Side-chain edits in a minibinder against carbon monoxide dehydrogenase

The target is carbon monoxide dehydrogenase from Actinomycetes.

Target sequence: MSASEIRVSRKIDAPASAVWNVLTDLDNAESVLSGVEKLERLDSTKYEVGTRWRETRVLFGKSSSEEMWVAEIDPEKRTVVKASSRGADYTTVFTLTPAGDGTTLTFHFSAEASGMGAISRVLMKVFGSFALKATTKMIRQDLDDIAAAAEKRTG

Starting binder sequence: SERLERLLLDAIKVLSQVASRGMGAEFLFDWGDFVDENMSRSADDIADRFLEENEEIANKIFSRSPGPERLRDKVRDKLAEIAQVFQEEAQ

Here is the predicted structure of the unmutated complex.
Amino acid sequence: MSASEIRVSRKIDAPASAVWNVLTDLDNAESVLSGVEKLERLDSTKYEVGTRWRETRVLFGKSSSEEMWVAEIDPEKRTVVKASSRGADYTTVFTLTPAGDGTTLTFHFSAEASGMGAISRVLMKVFGSFALKATTKMIRQDLDDIAAAAEKRTG
Amino acid sequence: SERLERLLLDAIKVLSQVASRGMGAEFLFDWGDFVDENMSRSADDIADRFLEENEEIANKIFSRSPGPERLRDKVRDKLAEIAQVFQEEAQ
Repeated sequence: MSASEIRVSRKIDAPASAVWNVLTDLDNAESVLSGVEKLERLDSTKYEVGTRWRETRVLFGKSSSEEMWVAEIDPEKRTVVKASSRGADYTTVFTLTPAGDGTTLTFHFSAEASGMGAISRVLMKVFGSFALKATTKMIRQDLDDIAAAAEKRTG
Repeated sequence: SERLERLLLDAIKVLSQVASRGMGAEFLFDWGDFVDENMSRSADDIADRFLEENEEIANKIFSRSPGPERLRDKVRDKLAEIAQVFQEEAQ
């Protein structure tokens, strides 16, 4: 149980360009994503490979901050965002797929705990299904927020 | 190990009575890091020092218990037991 994976999709009634613009707009992410308490840019104002920010969220009643960075970009099709915490490596893959006149946005979240200390790895295993449910709920909310923003821009 | 997993599950059950899952989880992850940093100390010393150095958070968690000193003592003893099992398995 050193790794967890979550895959959630949402069909959005907006073209891929509109979804992409919302997804990559870090300057407005705080106002778009209801689950983000604070977002602080750490470097460039662009969304490019290597762009970094610090994102603060409330999870399980606790405020937590993570440094995030862009690992891959395929414009309007795919982007990969990574984070690290306590020796665990987190990867989120965003994929945009055409769906009629709209776009399906897929979050694929995964965590690798191999860099964690022994107690932390056991805790990750013990908390596994509980953390999975809460993280899935957070991702679903993010997808709903992105959908609302993208659909507003087109309509 | 199964023994370490069982002890951690027991600690989570105790903490869930008085704290959100997130507060309990962060408390235990912080404790795990503390053990890693203090492997040369006895398990009892590690547990005592952790609770002393994190007194504000510990007090916040345990103040909601119907018997806060008794619950705090239970958690302290469980932390020490977990640290000892971890030290034995690392040998």

All structures and binding effects described here are computed predictions, and none has been measured.

With the starting binder as the template, what does Ile57→Tyr/Phe86→Val do? The pair is expected to help. In binder helix 3, Ile57 has no lasting contact, whereas tyrosine hydrogen-bonds to the backbone of target Phe60 and lies against Gly61 and Lys62 in the same loop. In helix 4, the smaller Val86 keeps target Ile119 but gives up Ala118. The new loop contacts may outweigh the loss of a backbone hydrogen bond from binder Gly22 to target Phe60, though the edits are not separated here. This mutant becomes the template.

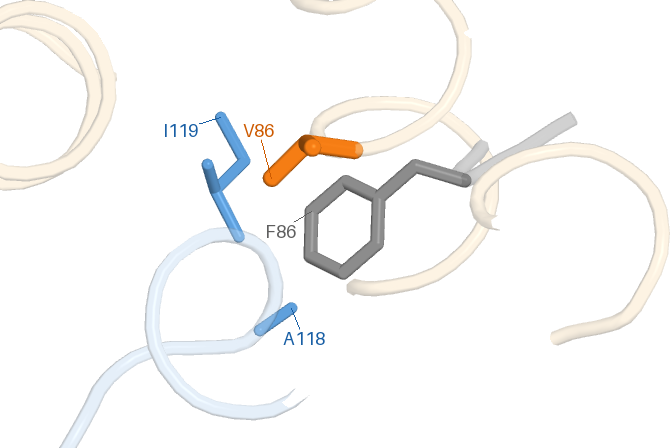
Phe86→Val beside target Ala118 and Ile119, with the old side chain in gray, the new one in orange and target residues in blue. Dashes in these pictures mark polar contacts in a single prediction; the description keeps to bonds found in a majority of the models.

How does Tyr57→Asn/Ile82→Val compare? It is expected to hurt. Binder position 82 touches target Ile119 either way, but Asn57 loses tyrosine's hold on the target loop. Asparagine's shorter reach is the likelier cause, although the valine may contribute. The template stays.

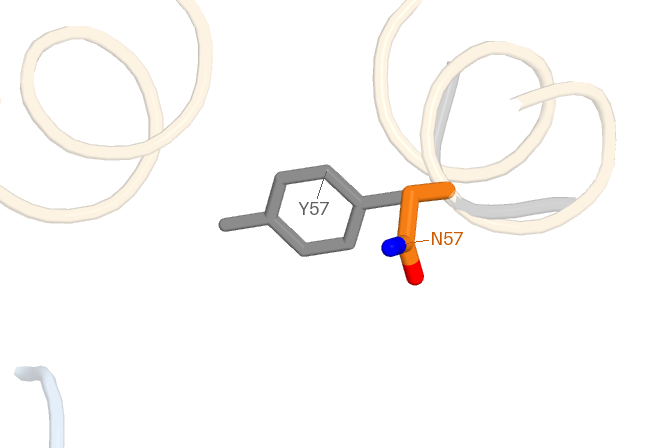
Tyr57→Asn, with the old binder laid onto the new pose and no target residue near enough to draw.

What happens with Gly24→Val in binder helix 2? This edit is expected to help. Glycine makes no steady contact, while valine rests against Phe127 on a target helix. The gain plausibly comes from covering more of that hydrophobic ring, and Val24 is carried forward.

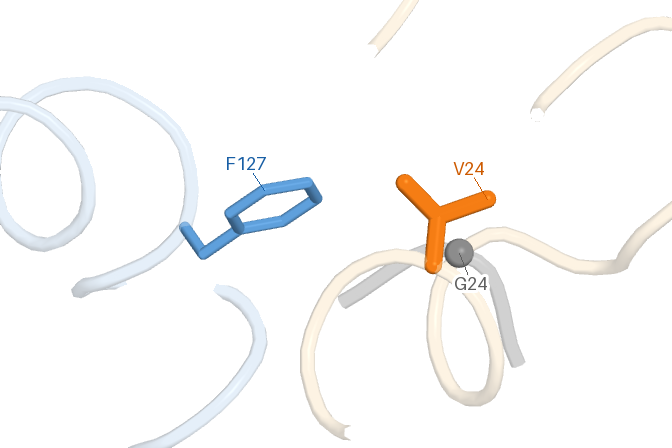
Gly24→Val beside target Phe127.

Does Asp36→Ala, further along that helix, change anything? It is expected to make little difference. The aspartate only grazes target Gly117 and alanine has no steady partner, so there seems little to lose or gain. The template keeps Asp36.

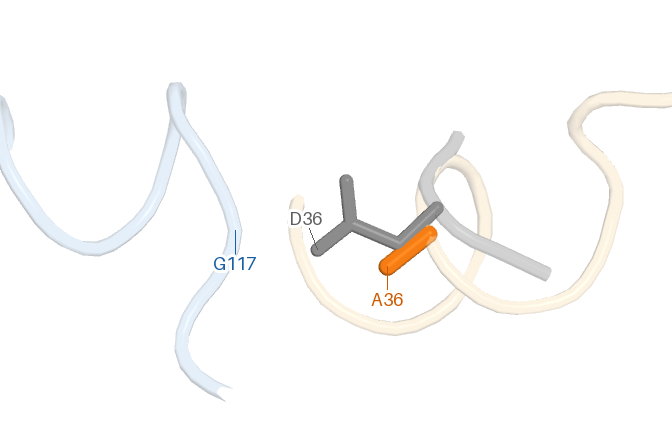
Asp36→Ala near target Gly117.

What about Asp30→Pro, also in helix 2? It is expected to hurt badly and is dropped. The aspartate's salt bridges to target Lys62 and Arg86 disappear, and binder Met23 and Tyr57 both lose their contact with target Phe60. Proline lacks the backbone hydrogen that helices rely on, so distortion may add to the cost of removing the charge.

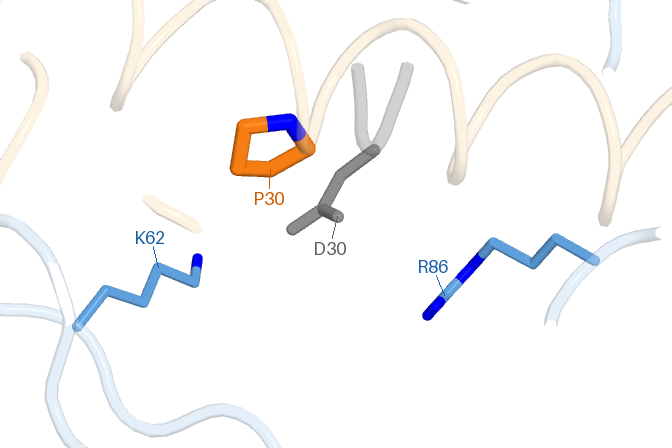
Asp30→Pro with target Lys62 and Arg86.

How does Glu5→Tyr fare in binder helix 1? Predicted binding is about the same. Both side chains lean on target Val122, but tyrosine cannot form glutamate's salt bridge with target Lys125. Either that bridge is worth little or the ring makes up for it. Glu5 stays.

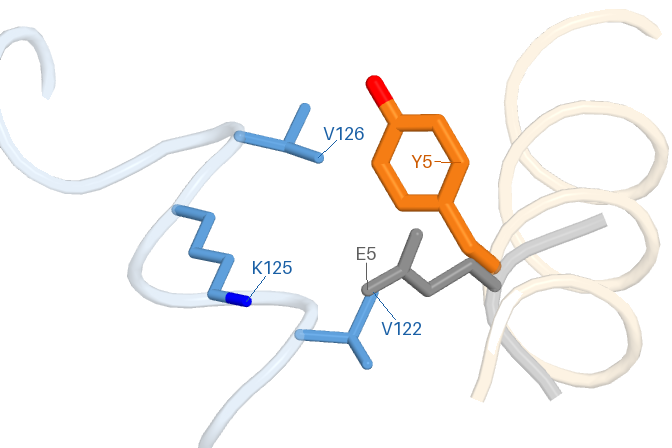
Glu5→Tyr with target Val122, Lys125 and Val126.

What follows from Phe29→Ser in helix 2? It is expected neither to help nor to hurt. Phenylalanine spreads across target Ser120, Leu123, Met124 and Phe127, while serine just brushes Leu123. The contacts do not explain why so much packing is dispensable. The template retains Phe29.

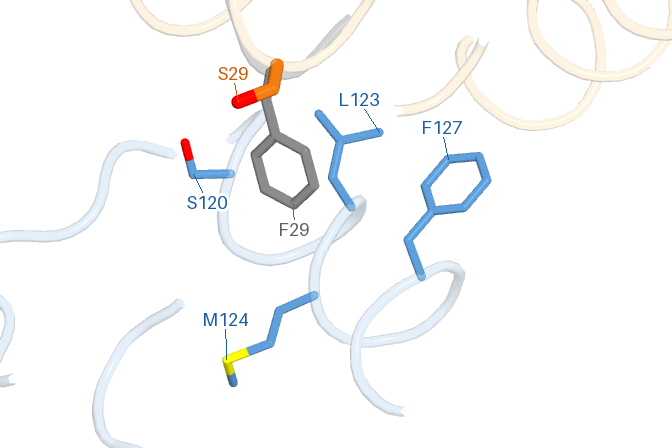
Phe29→Ser with target Ser120, Leu123, Met124 and Phe127.

What does Tyr57→Asp do opposite the target loop? It is expected to hurt, so Tyr57 remains. Aspartate forms a salt bridge with target Lys62 but surrenders the hydrogen bond to Phe60 and the contact with Gly61. Binder Val24 also parts from target Phe127. A complementary charge appears to be worth less here than tyrosine's fit along the loop.

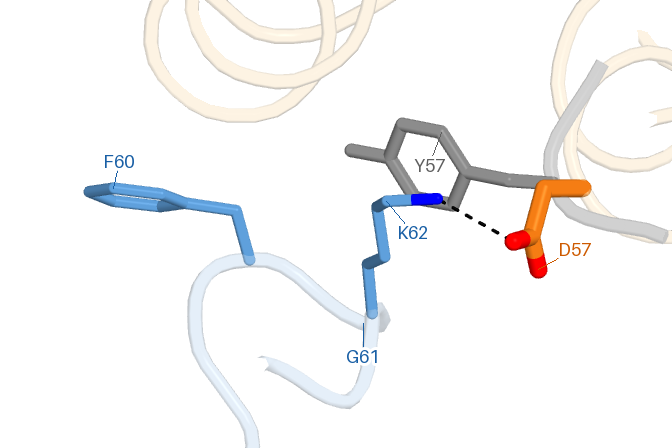
Tyr57→Asp with target Phe60, Gly61 and Lys62.

And Asp33→Trp, in helix 2? This one is expected to help. In the template, Asp33 lies against target Arg86, and tryptophan keeps that contact while extending to Gly87. Its broad, flat ring probably covers this loop better than a short acid can. Trp33 joins the template.

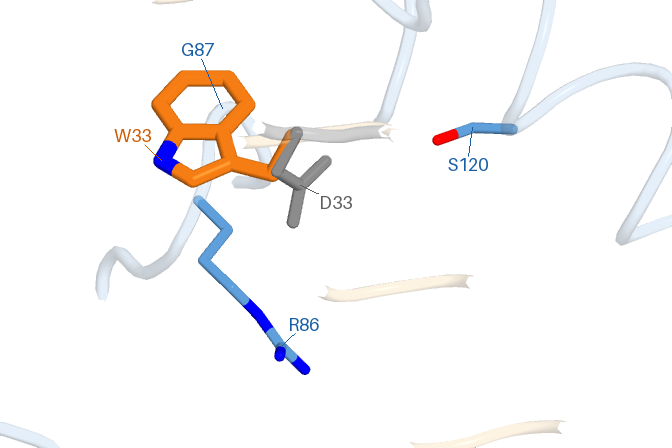
Asp33→Trp with target Arg86, Gly87 and Ser120.

What is the effect of Arg21→Ala/Trp33→Asp? Together they are expected to hurt severely, and neither is kept. Arg21, in binder helix 2, hydrogen-bonds to the backbone of target Val126 and runs alongside Phe127 and Phe130, whereas alanine reaches only Phe130. Asp33 makes a salt bridge with target Arg86 but loses Gly87. Undoing the tryptophan probably explains part of the decline, and shortening Arg21 may explain the rest.

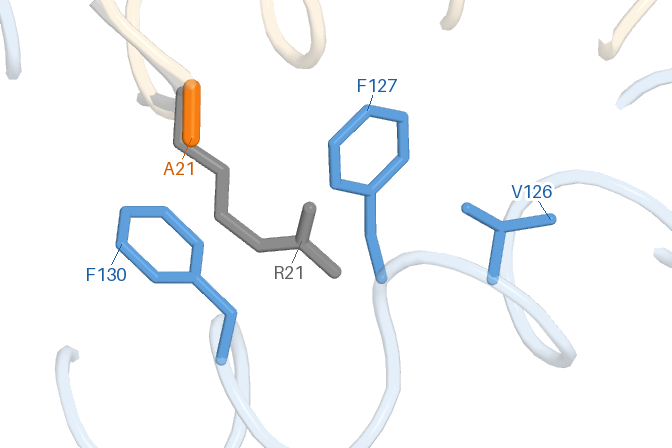
Arg21→Ala with target Val126, Phe127 and Phe130.

Where does Glu26→Ile lead? It is expected to help, and the template takes it up. Both residues reach from binder helix 2 to target Phe60 and Lys62, so the partners alone do not explain the gain. A nonpolar side chain may simply be a better neighbor for the phenyl ring and the lysine's hydrocarbon stem.

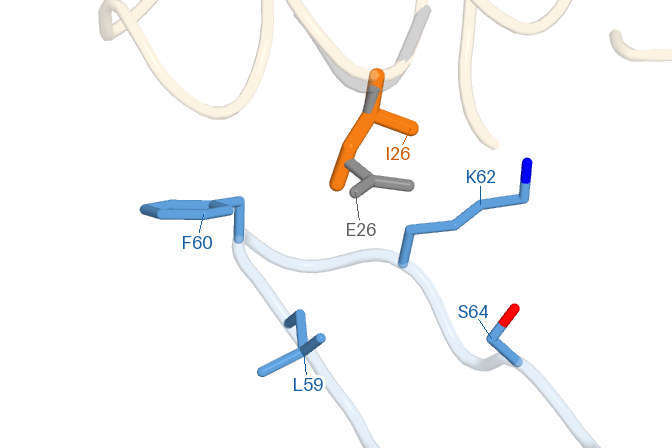
Glu26→Ile with target Leu59, Phe60, Lys62 and Ser64.

How does the binder respond to Asp30→Lys/Tyr57→Asp? The combination is expected to hurt greatly. Lys30 puts a positive charge near target Lys62, where there was a salt bridge. Asp57 pairs with that lysine instead, but lacks tyrosine's contacts with target Phe60 and Gly61. Charge repulsion probably compounds the loss of the tyrosine, despite a new bridge from binder Glu37 to target Arg86. The template is unchanged.

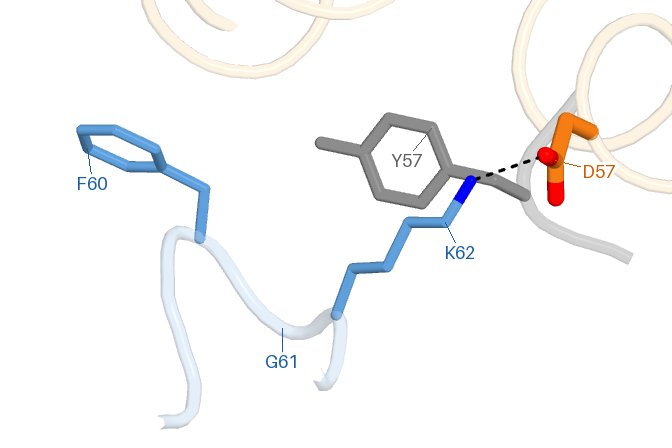
Tyr57→Asp beside target Phe60, Gly61 and Lys62.

What comes of Ile12→Lys/Val24→Tyr? This mutant is expected to hurt and is set aside. In binder helix 1, Ile12 touches target Val126 and Phe127, while lysine keeps only Phe127. Tyr24 meets target Phe127 as valine does. A charge on this hydrophobic patch could be responsible, as could the tyrosine's bulk.

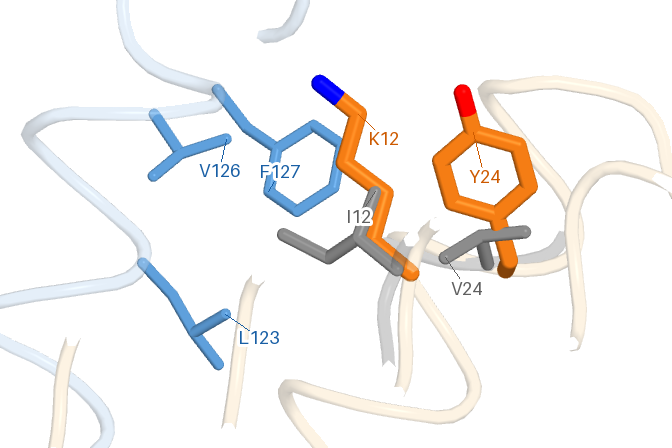
Ile12→Lys/Val24→Tyr with target Leu123, Val126 and Phe127.

Does Phe29→Asp shift the balance? It is expected to leave binding much as it is. The ring's packing along the target helix gives way to a salt bridge with target Arg86. The bridge might compensate, but since serine is tolerated too, the simpler inference is that this position is permissive. Phe29 stays.

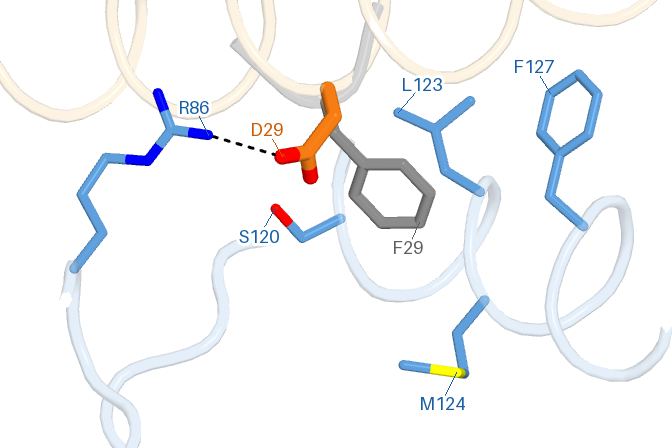
Phe29→Asp with target Arg86, Ser120, Leu123, Met124 and Phe127.

What about Arg21→Ala/Tyr57→Met? These edits are expected to hurt a great deal and are discarded. Ala21 lets go of target Val126 and Phe127, and Met57 retains only target Lys62. Neither new side chain can donate a hydrogen bond to the target's backbone as the old ones do. That suggests the bonds matter, though each edit's share is unknown.

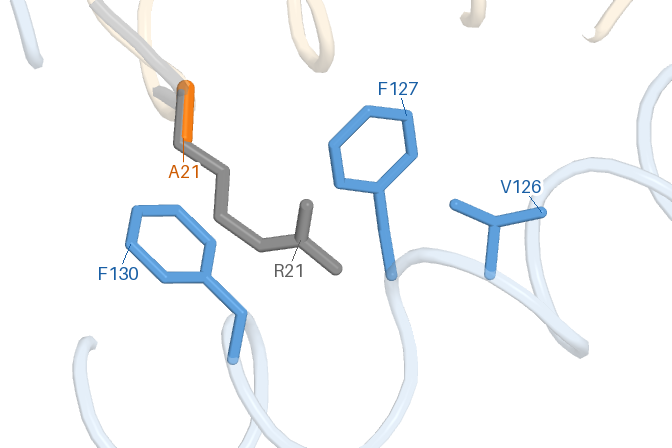
Arg21→Ala beside target Val126, Phe127 and Phe130.

How does Arg49→Ser play out in binder helix 3? No appreciable change is expected. Neither residue has a lasting contact with the target, which probably explains the result, even though binder Trp33 picks up target Gly87 in this model. The template keeps Arg49.

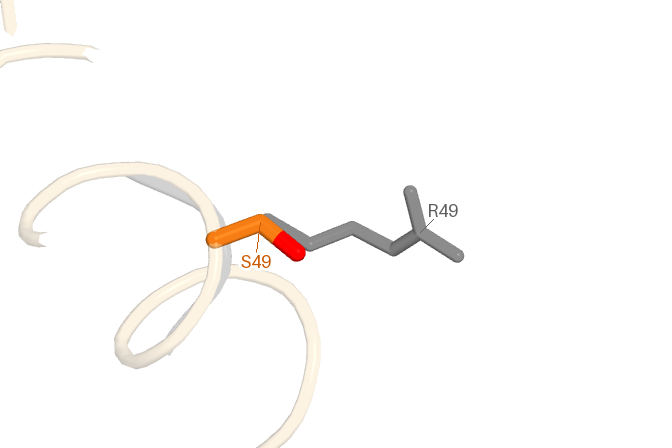
Arg49→Ser, with no target residue close enough to show.

What does Ile26→Val bring? It is expected to be roughly neutral. Valine sits against target Phe60 and Lys62 just as isoleucine does, suggesting that a slightly smaller branched hydrophobic residue is enough. Ile26 remains.

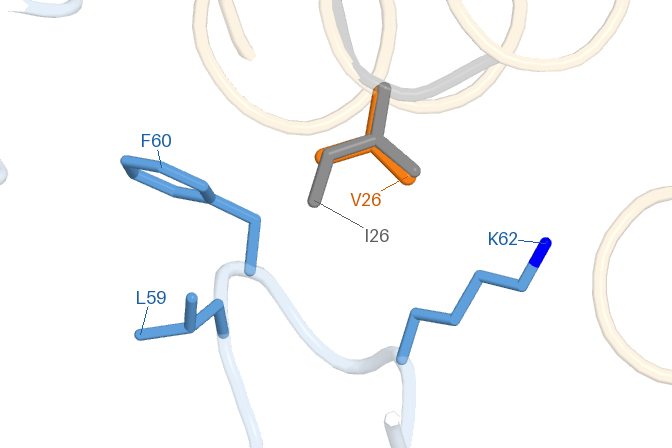
Ile26→Val with target Leu59, Phe60 and Lys62.

What happens with Leu28→Lys in helix 2? It is expected to hurt sharply and is not adopted. Leucine rests on target Leu123, but the lysine mutant cannot be placed reliably on the target, so its contacts are unknown. A likely reason is the cost of putting a charge in a hydrophobic spot.

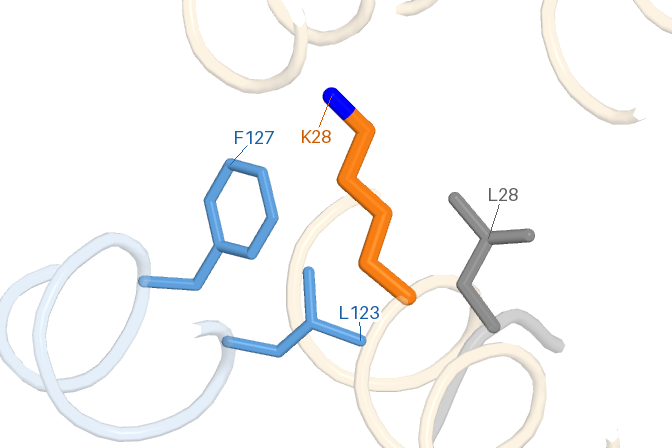
Leu28→Lys with target Leu123 and Phe127.

The best design overall carries Gly24→Val/Glu26→Ile/Asp33→Trp/Ile57→Tyr/Phe86→Val. It is predicted to bind far better than the starting binder, and its interface is modelled with confidence.

Final binder sequence: SERLERLLLDAIKVLSQVASRGMVAIFLFDWGWFVDENMSRSADDIADRFLEENEEYANKIFSRSPGPERLRDKVRDKLAEIAQVVQEEAQ

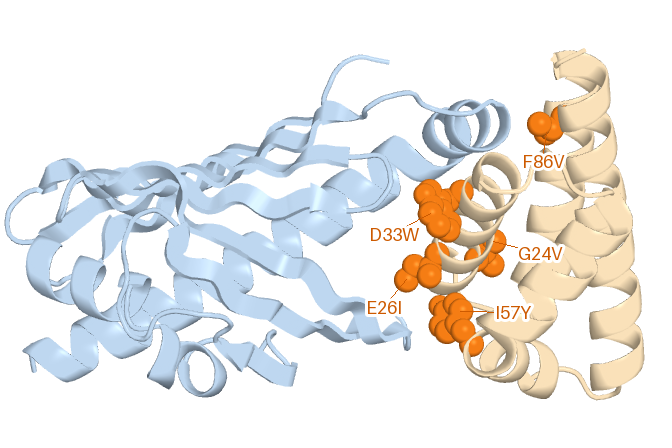
The whole final complex, with the target in pale blue, the binder in pale orange and side chains that differ from the start as orange spheres.

For this target, the predictions favor a binder that covers the hydrophobic helical surface formed by Ile119, Val122, Leu123, Val126 and Phe127. Binder Leu4, Leu8, Ile12, Val24, Ala25, Leu28, Val35, Ile82 and Val86 supply much of that cover, with the most direct evidence for valine over glycine at 24 and leucine over lysine at 28. Binder Arg21 adds a hydrogen bond to the backbone of target Val126 and looks worth keeping, although it is changed only alongside other edits.

At the target loop from Phe60 to Lys62, the predictions favor tyrosine at binder position 57 for packing and a backbone hydrogen bond, isoleucine or valine at 26, and aspartate at 30 opposite the lysine. Against target Arg86, they prefer tryptophan to aspartate at binder position 33. Binder positions 5, 29, 36 and 49 tolerate the substitutions tried. The predictions argue against proline at 30, lysine at 28 and trading Tyr57 for a short polar residue, even one that gains a salt bridge. Less certainly, because the edits come in pairs, they also argue against lysine at 12 or 30 and tyrosine at 24.